# Exploring a minibinder interface with an archaeal antitoxin domain

The target is the antitoxin SocA-like Panacea domain-containing protein from a Thermoprotei archaeon.

Target sequence: MSSKEIVAYVMWKLGCTHPFRISRLLLLAEYSYRETYGKALAEDLTYRGAEFGFYIEELPRIIEKYEKSGCIERDEQRKCLKFTCNPPSLSGAEKKLLDKIIDETRKLEDKQLNKLVLHHPLYSEIVKEMR

Starting binder sequence: GEDLRDMSPEEKIEYLEDVVKFLANENIYEEEEAQKLAEVYKEAKSKDEEAQKRVARELIDFLRKYGSNLDDGVDVDKLIERLEEIAQ

Modelled complex:
């Protein structure tokens, strides 16, 4: 599964969402997938961390490509992005994993979600921090 | 964290580059903003201390102008405070 398809599915499932939350859900999915299957979910995503948070190097380019294709609406007032095209087809395993994570975290505020993500045992293995 | 003024030039480069990339990740709005970040990124690769101070100041200015576009989970005031340690 390409990282582009996973990002699109997450955005589609969430509705209008800020990239902050998208990146946190992607990392949670990475944790769960590695714990379940022993391999990376999206090998082409690079997670970088610093004291102010982590980011995914490729995320702005992925969003830009979908936007140029007409698949993203920006809501400036709500400060969020909405995926407006048909969702990509995911494998059953990937879809179940992402649906579970999104459903379990839906009630969390972005700050609470960020703390959950940053405190996971796999964080330091996946996220390369500044030294 | 550590006092950023004590960092080596190489560590400051990495910190400043991480801030630029973080903001590019989190700022979803304008081609002008993306262009501004790209210009700041070019300067962030400099080991020259005065260039690094300029980059830090440009990032502070960016955050003051566009920081409201960032998610509420980002502590913009704290990030500005840390960048001021490099800018001084």
């Amino acid at each position: 599964m390409s990282s582009k398809e996973i990002v699109a599915y997450v955005m589609w499932k969430l509705g209008c969402t800020h990239p902050f939350r998208i990146s946190r859900l992607l990392l949670l999915a990475e944790y769960s997938y590695r714990e379940t299957y022993g391999k990376a979910l999206a090998e082409d995503l690079t997670y970088r961390g610093a004291e102010f948070g982590f980011y995914i190097e490729e995320l702005p380019r992925i969003i830009e490509k979908y936007e140029k294709s007409g698949c993203i609406e920006r809501d400036e007032q709500r400060k969020c992005l909405k995926f407006t095209c048909n969702p990509p087809s995911l494998s059953g395993a990937e879809k179940k994993l992402l649906d579970k994570i999104i459903d379990e975290t839906r009630k969390l505020e972005d700050k609470q979600l960020n703390k959950l993500v940053l405190h996971h045992p796999l964080y330091s293995e996946i996220v390369k921090e500044m030294r | 964290g550590e006092d950023l003024r004590d960092m080596s030039p190489e560590e400051k480069i990495e910190y400043l580059e991480d801030v630029v990339k973080f903001l590019a990740n989190e700022n979803i709005y304008e081609e002008e903003e993306a262009q501004k970040l790209a210009e700041v990124y070019k300067e962030a690769k400099s080991k020259d201390e005065e260039a690094q101070k300029r980059v830090a100041r440009e990032l502070i200015d960016f955050l003051r102008k566009y920081g409201s576009n960032l998610d509420d989970g980002v502590d913009v005031d704290k990030l500005i405070e840390r960048l001021e340690e490099i800018a001084q």

All structures and effects on binding described here are computed rather than measured, and reflect how a structure prediction model judges each interface.

## The binder's helices 1 and 4

Q: Lys78, in the binder's helix 4, has no lasting contact with the target. What does Lys78→Arg do?

A: The mutant ranks about level with the starting design, which remains the current lead. Arg78 finds no regular partner either, so exchanging one positive side chain for another probably matters little here.

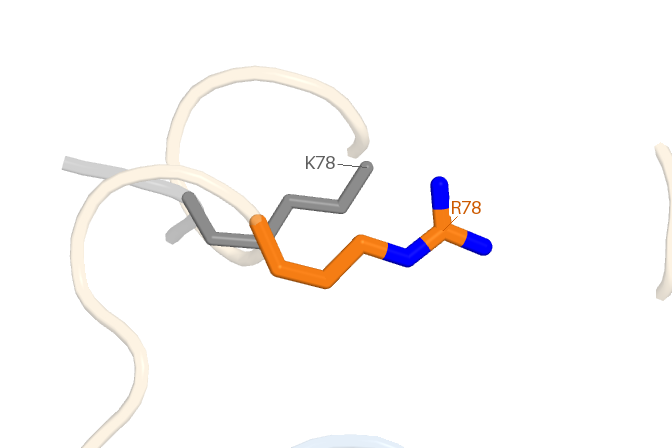
Lys78→Arg, with no target residue near enough to draw; close-ups show the old side chain in gray, the new one in orange and target residues in blue. Here and below, any dashes link polar atoms that lie close in one sampled model; the text follows the consensus of the predictions, so the two can differ.

Q: The binder's loop residue Leu70 grazes target His18. In helix 4, Leu79 rests on target Phe52, and Arg82 lies against target Glu51 and forms a salt bridge with it. How does Leu70→Met/Leu79→Phe/Arg82→Tyr fare?

A: It is strongly disfavored by the calculation, and the model cannot place the binder reliably. Tyrosine lacks the charge to pair with Glu51, and a rigid ring at position 79 may crowd Phe52, but the three effects cannot be separated.

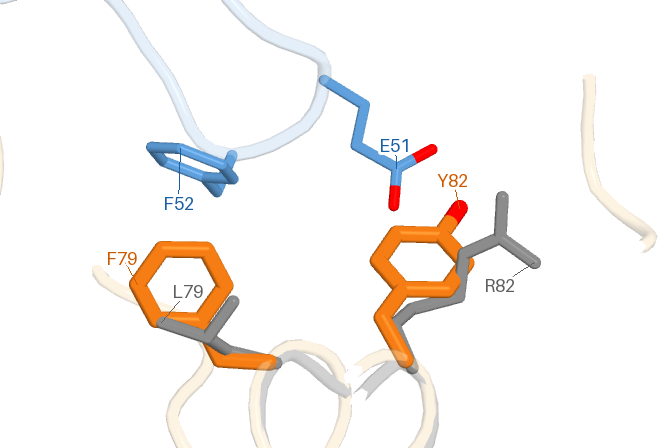
Arg82→Tyr and Leu79→Phe beside target Glu51 and Phe52, with the mutant laid onto the earlier design's pose.

Q: Glu14, in the binder's helix 1, forms a salt bridge with target Arg48 and touches target Met130. What follows from Glu14→Gln?

A: The prediction is essentially unchanged, and Glu14 stays. Gln14 keeps the Met130 contact but loses the salt bridge. That pairing seems dispensable, perhaps because the binder's Asp18 also engages Arg48.

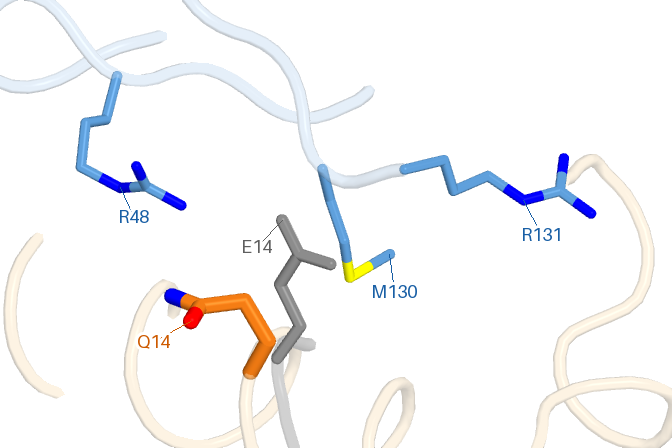
Glu14→Gln near target Arg48, Met130 and Arg131.

Q: In the binder's helix 1, Glu11 brushes target Met130, and Phe22 lies against target Phe52, Gly53 and Tyr55. Arg82 pairs with target Glu51. Where does Glu11→Lys/Phe22→Pro/Arg82→Ala rank?

A: Far worse than the current lead, with no dependable bound arrangement. Proline is a plausible culprit, since it removes an aromatic ring and lacks the backbone NH that a helix needs. Ala82 also gives up a charge pair, however, so the blame may be shared.

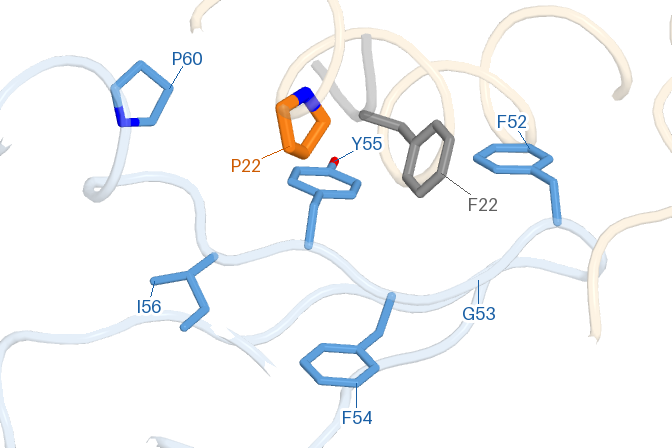
Phe22→Pro near target Phe52, Gly53, Phe54, Tyr55, Ile56 and Pro60, with the mutant laid onto the earlier design's pose.

## The binder's loops and the end of helix 1

Q: The binder's loop residue Asp71 makes a backbone hydrogen bond to target His18. It also sits against that residue, target Phe20 and the like-charged target Asp110. What is the effect of Asp71→Glu?

A: The mutant comes out behind in the prediction, and its placement becomes uncertain. Glutamate keeps the negative charge and adds a methylene group, which may fit this loop poorly or bring the charge closer to Asp110.

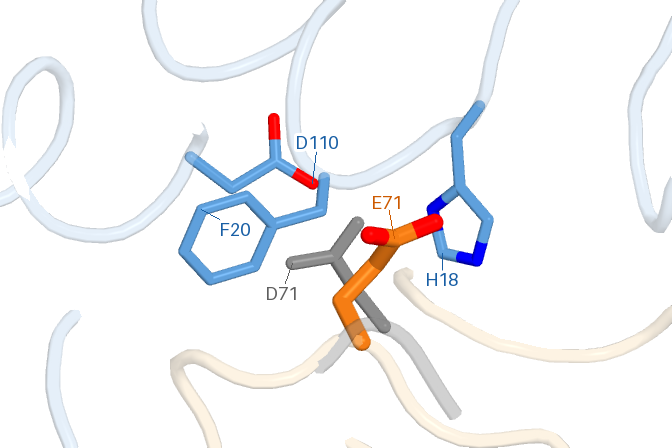
Asp71→Glu beside target His18, Phe20 and Asp110.

Q: Asn25, late in the binder's helix 1, touches target Tyr55, Leu59 and Pro60 and hydrogen-bonds to the backbone of target Ile56. Tyr29, in the following loop, leans on target Lys79, while binder Lys78 has no regular partner. What happens with Asn25→Leu/Tyr29→Phe/Lys78→Arg?

A: By the model, this mutant is much more likely to bind. It becomes the current lead, and all three replacements carry forward.

Leu25 now meets target Pro19, and Phe29 nestles among target His18, Arg74, Glu76, Lys79, Cys80 and Leu81. Arg78 reaches target Glu51. Elsewhere, binder Glu30 gains a salt bridge to target Lys79, and binder Asp18 settles against target Arg48 and Phe52, while binder Tyr15 leaves Phe52.

The binder seems to have reseated, possibly because less polar side chains at 25 and 29 are easier to bury. Arg78 alone made no difference earlier, which points toward those two, but neither is isolated.

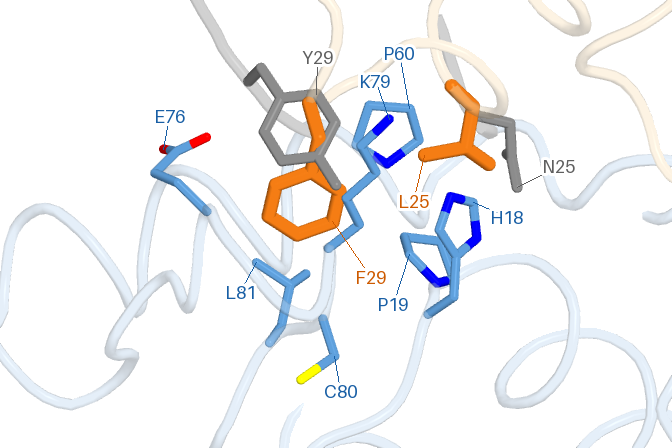
Tyr29→Phe and Asn25→Leu among target His18, Pro19, Pro60, Glu76, Lys79, Cys80 and Leu81.

Q: Glu2, in the binder's opening loop, skims target Arg131. In helix 1, Leu25 contacts target Pro19, and Glu26 touches target Phe20 and makes a backbone hydrogen bond with target His18. How does Glu2→Lys/Leu25→Ile/Glu26→Phe compare?

A: It ranks worse, and the current lead stands. Lys2 lies against Arg131, Ile25 shifts to target Phe20, Tyr55 and Pro60, and Phe26 spreads over target Pro19, Phe20, Leu59, Pro60 and Ile63. Binder Phe22, Asn69 and Leu70 also pick up contacts.

However, the hydrogen bond from position 26 is gone, Phe29 loses target His18 and Arg74, and binder Asp18 no longer nestles against target Arg48. The added hydrophobic contact may come at the price of a better seating.

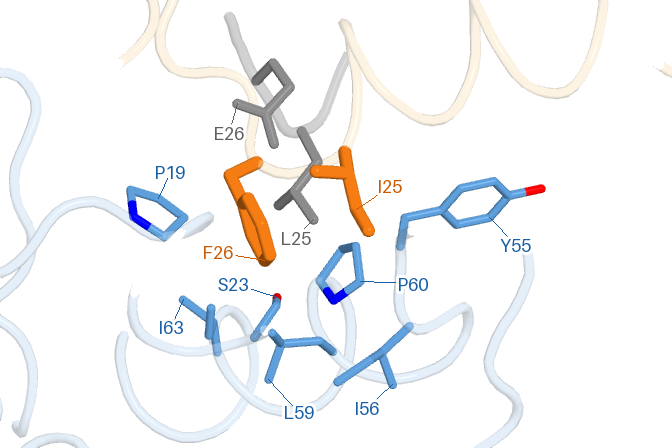
Leu25→Ile and Glu26→Phe near target Pro19, Ser23, Tyr55, Ile56, Leu59, Pro60 and Ile63.

Q: In the current lead, Val74, in the loop before the binder's helix 4, touches target Phe52. What does the model make of Val74→Ala?

A: The replacement is computed to be favorable and joins the current lead. Ala74 still touches Phe52. Binder Asp71 gains contact with target Asn114, while Arg82 no longer presses against target Glu51. A small, unbranched side chain may let this loop settle more comfortably.

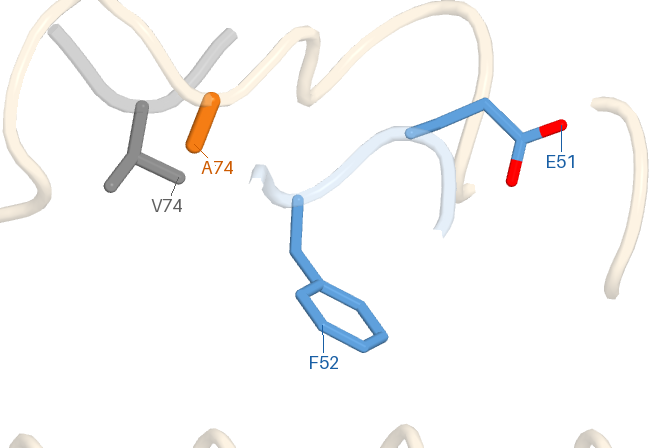
Val74→Ala beside target Glu51 and Phe52.

Q: The binder's Ile28 rests on target Pro19 and makes a backbone hydrogen bond with target Arg74. Next along the loop, Phe29 occupies the site lined by target His18, Cys80, Leu81 and their neighbors, and Glu30 pairs with target Lys79. What comes of Ile28→Leu/Phe29→Tyr/Glu30→Asp?

A: The mutant falls far behind in the prediction, with no clear docking position. Each replacement is conservative, but together they shift a branch point, add a hydroxyl and shorten an acid's reach. The loop probably needs a close fit, though which change matters most is unknown.

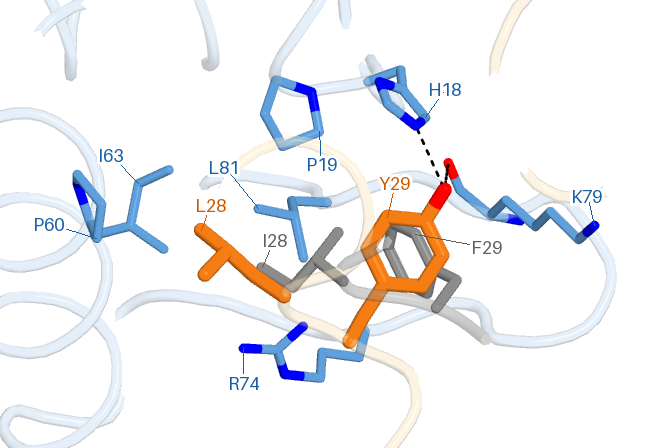
Phe29→Tyr and Ile28→Leu near target His18, Pro19, Pro60, Ile63, Arg74, Lys79 and Leu81.

## The binder's helices and amino terminus

Q: Leu79, in the binder's helix 4, now lies against target Glu51 and Phe52. How is Leu79→Met judged?

A: It is favored by the calculation, and Met79 is kept in the current lead. Its partners are the same, so the contacts alone do not explain the gain. A flexible, unbranched chain may mold to this target loop better than leucine does, or than the phenylalanine tried earlier in combination.

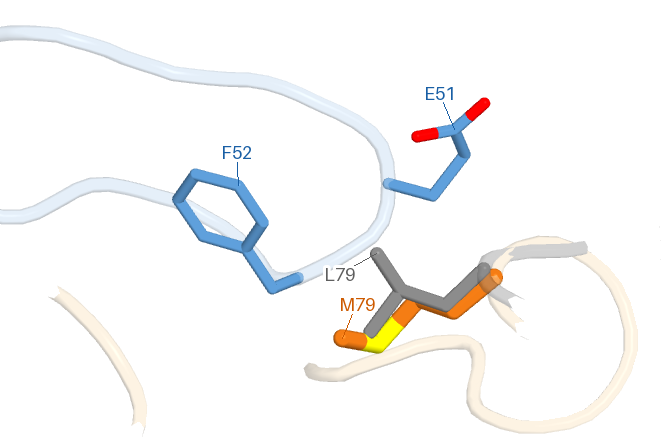
Leu79→Met against target Glu51 and Phe52.

Q: Asp3, in the binder's opening loop, has no persistent target contact. Binder Leu25 and Ile28 both touch target Pro19, and Ile28 also hydrogen-bonds through the backbone with target Arg74. Where does Asp3→Asn/Leu25→Asn/Ile28→Val land?

A: It is much less likely to bind, by the model, which settles on no trustworthy complex. Making position 25 polar again while trimming position 28 could strip hydrophobic cover from Pro19, although neither change is tested alone.

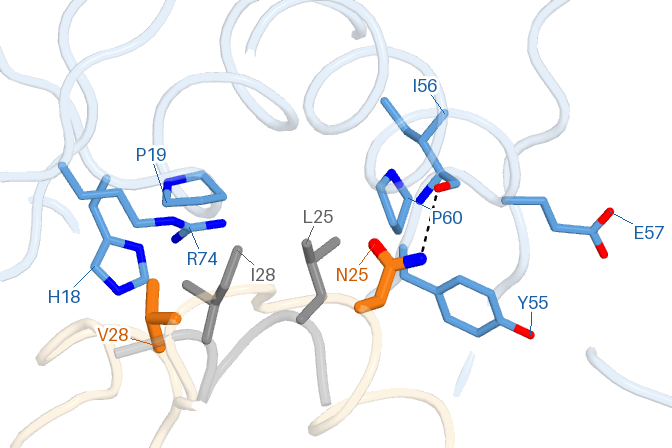
Leu25→Asn and Ile28→Val near target His18, Pro19, Tyr55, Ile56, Glu57, Pro60 and Arg74.

Q: Along the binder's helix 1, Phe22 contacts target Phe52 and Tyr55, Leu25 contacts target Pro19, and Glu26 meets target His18 and Phe20. What results from Phe22→Leu/Leu25→Asn/Glu26→Arg?

A: The combination is computed to be highly unfavorable, and its binding mode is unresolved. It removes an aromatic ring, makes a hydrophobic position polar and reverses a charge on one face of the helix. Any of these could contribute.

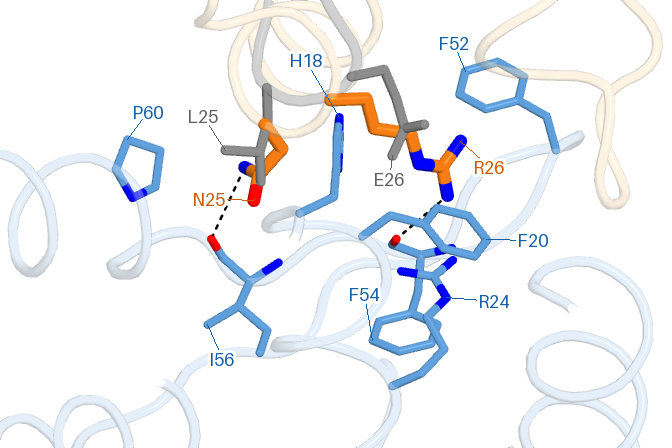
Leu25→Asn and Glu26→Arg near target His18, Phe20, Arg24, Phe52, Phe54, Ile56 and Pro60.

Q: The binder's Gly1 makes no regular target contact. Lys21, in helix 1, lies along target Tyr55 and forms a salt bridge with target Glu57, while Ile28 engages target Pro19 and Arg74. How does Gly1→Ser/Lys21→Met/Ile28→Val perform?

A: It ranks far worse than the current lead. Ser1 has no steady partner, Val28 keeps both of isoleucine's contacts, and Met21 stays on Tyr55 but cannot pair with Glu57. The lost salt bridge is the most visible cause. Still, Val28 also appears in an earlier mutant that ranked far worse, so its smaller size may matter too.

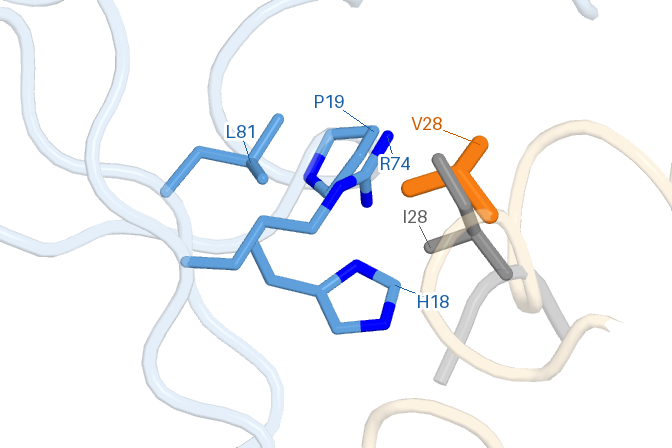
Ile28→Val beside target His18, Pro19, Arg74 and Leu81.

Q: The binder's Phe22 sits against target Phe52 and Tyr55. What does Phe22→Leu do on its own?

A: It is heavily disfavored by the calculation, leaving the binder without a well-defined position. Leucine is hydrophobic too, so the site probably needs the broad, flat ring that phenylalanine offers these aromatic partners. This replacement could by itself account for the poor showing of the triple mutant that contains it.

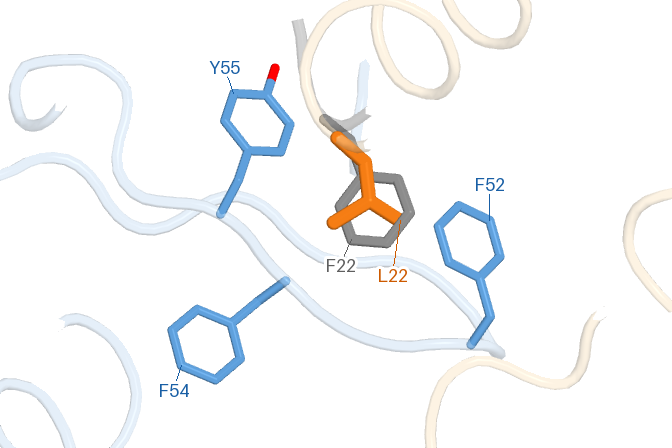
Phe22→Leu near target Phe52, Phe54 and Tyr55.

Q: Leu4, in the binder's opening loop, has no sustained contact with the target. What about Leu4→Ala?

A: The calculation finds little difference, and Leu4 stays. Ala4 has no regular partner either, which suggests that this position contributes little to the interface.

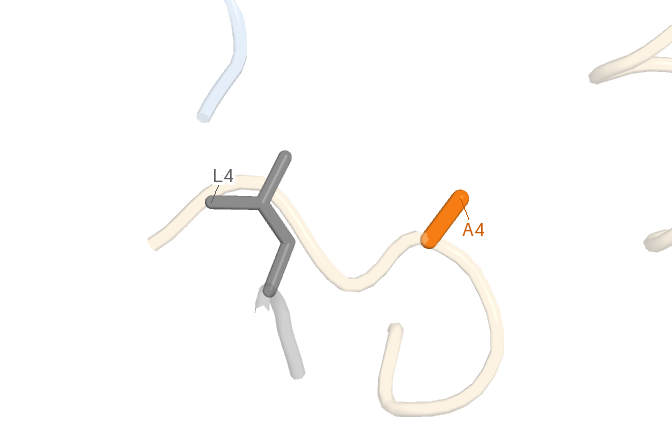
Leu4→Ala, with the old binder laid onto the new pose and no target residue near enough to draw.

Q: Glu11, early in the binder's helix 1, only brushes target Met130. What is the outcome of Glu11→Arg?

A: The mutant ranks about even with the current lead, so Glu11 is retained. Arg11 has only glancing contact with target Met130 and Arg131, probably too little for the reversed charge to matter.

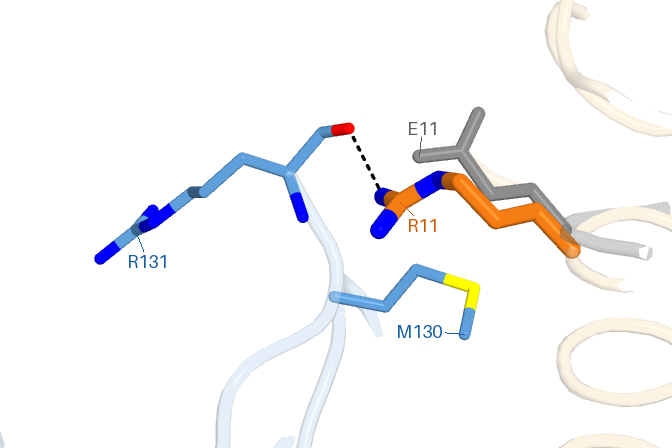
Glu11→Arg near target Met130 and Arg131.

## The whole interface

The best design carries Asn25→Leu/Tyr29→Phe/Val74→Ala/Lys78→Arg/Leu79→Met. It ranks far better than the starting design, and its interface is predicted with confidence.

Final binder sequence: GEDLRDMSPEEKIEYLEDVVKFLALENIFEEEEAQKLAEVYKEAKSKDEEAQKRVARELIDFLRKYGSNLDDGADVDRMIERLEEIAQ

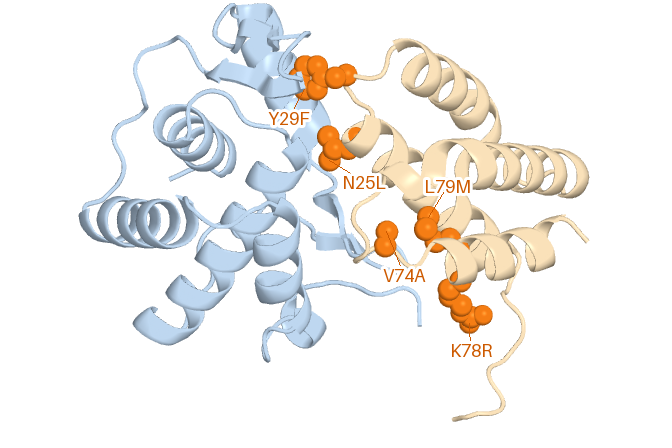
The final complex, with the target in pale blue, the binder in pale orange and the side chains that differ from the start as orange spheres.

The predictions favor an aromatic ring at binder position 22, against target Phe52 and Tyr55. Around target Phe52, they also prefer a small alanine at 74 and a flexible methionine at 79. Hydrophobic Leu25 and Ile28 cover target Pro19, and Phe29 fills the site by target His18, Cys80 and Leu81, although these three are supported only by combined replacements.

Charge pairs surround this core in the model: binder Asp18 with target Arg48, Lys21 with target Glu57, Glu30 with target Lys79, Asp72 with target Lys111, and Arg82 with target Glu51. None of these pairs is tested alone. Binder positions 4, 11 and 14 tolerate the single replacements tried.

The predictions argue against leucine at 22 and against lengthening Asp71 to glutamate. With less certainty about the individual causes, they also disfavor proline at 22, a return to asparagine at 25, a bulky ring at 26, reshaping the loop at 28 to 30, and removing the positive charge at 21 or 82.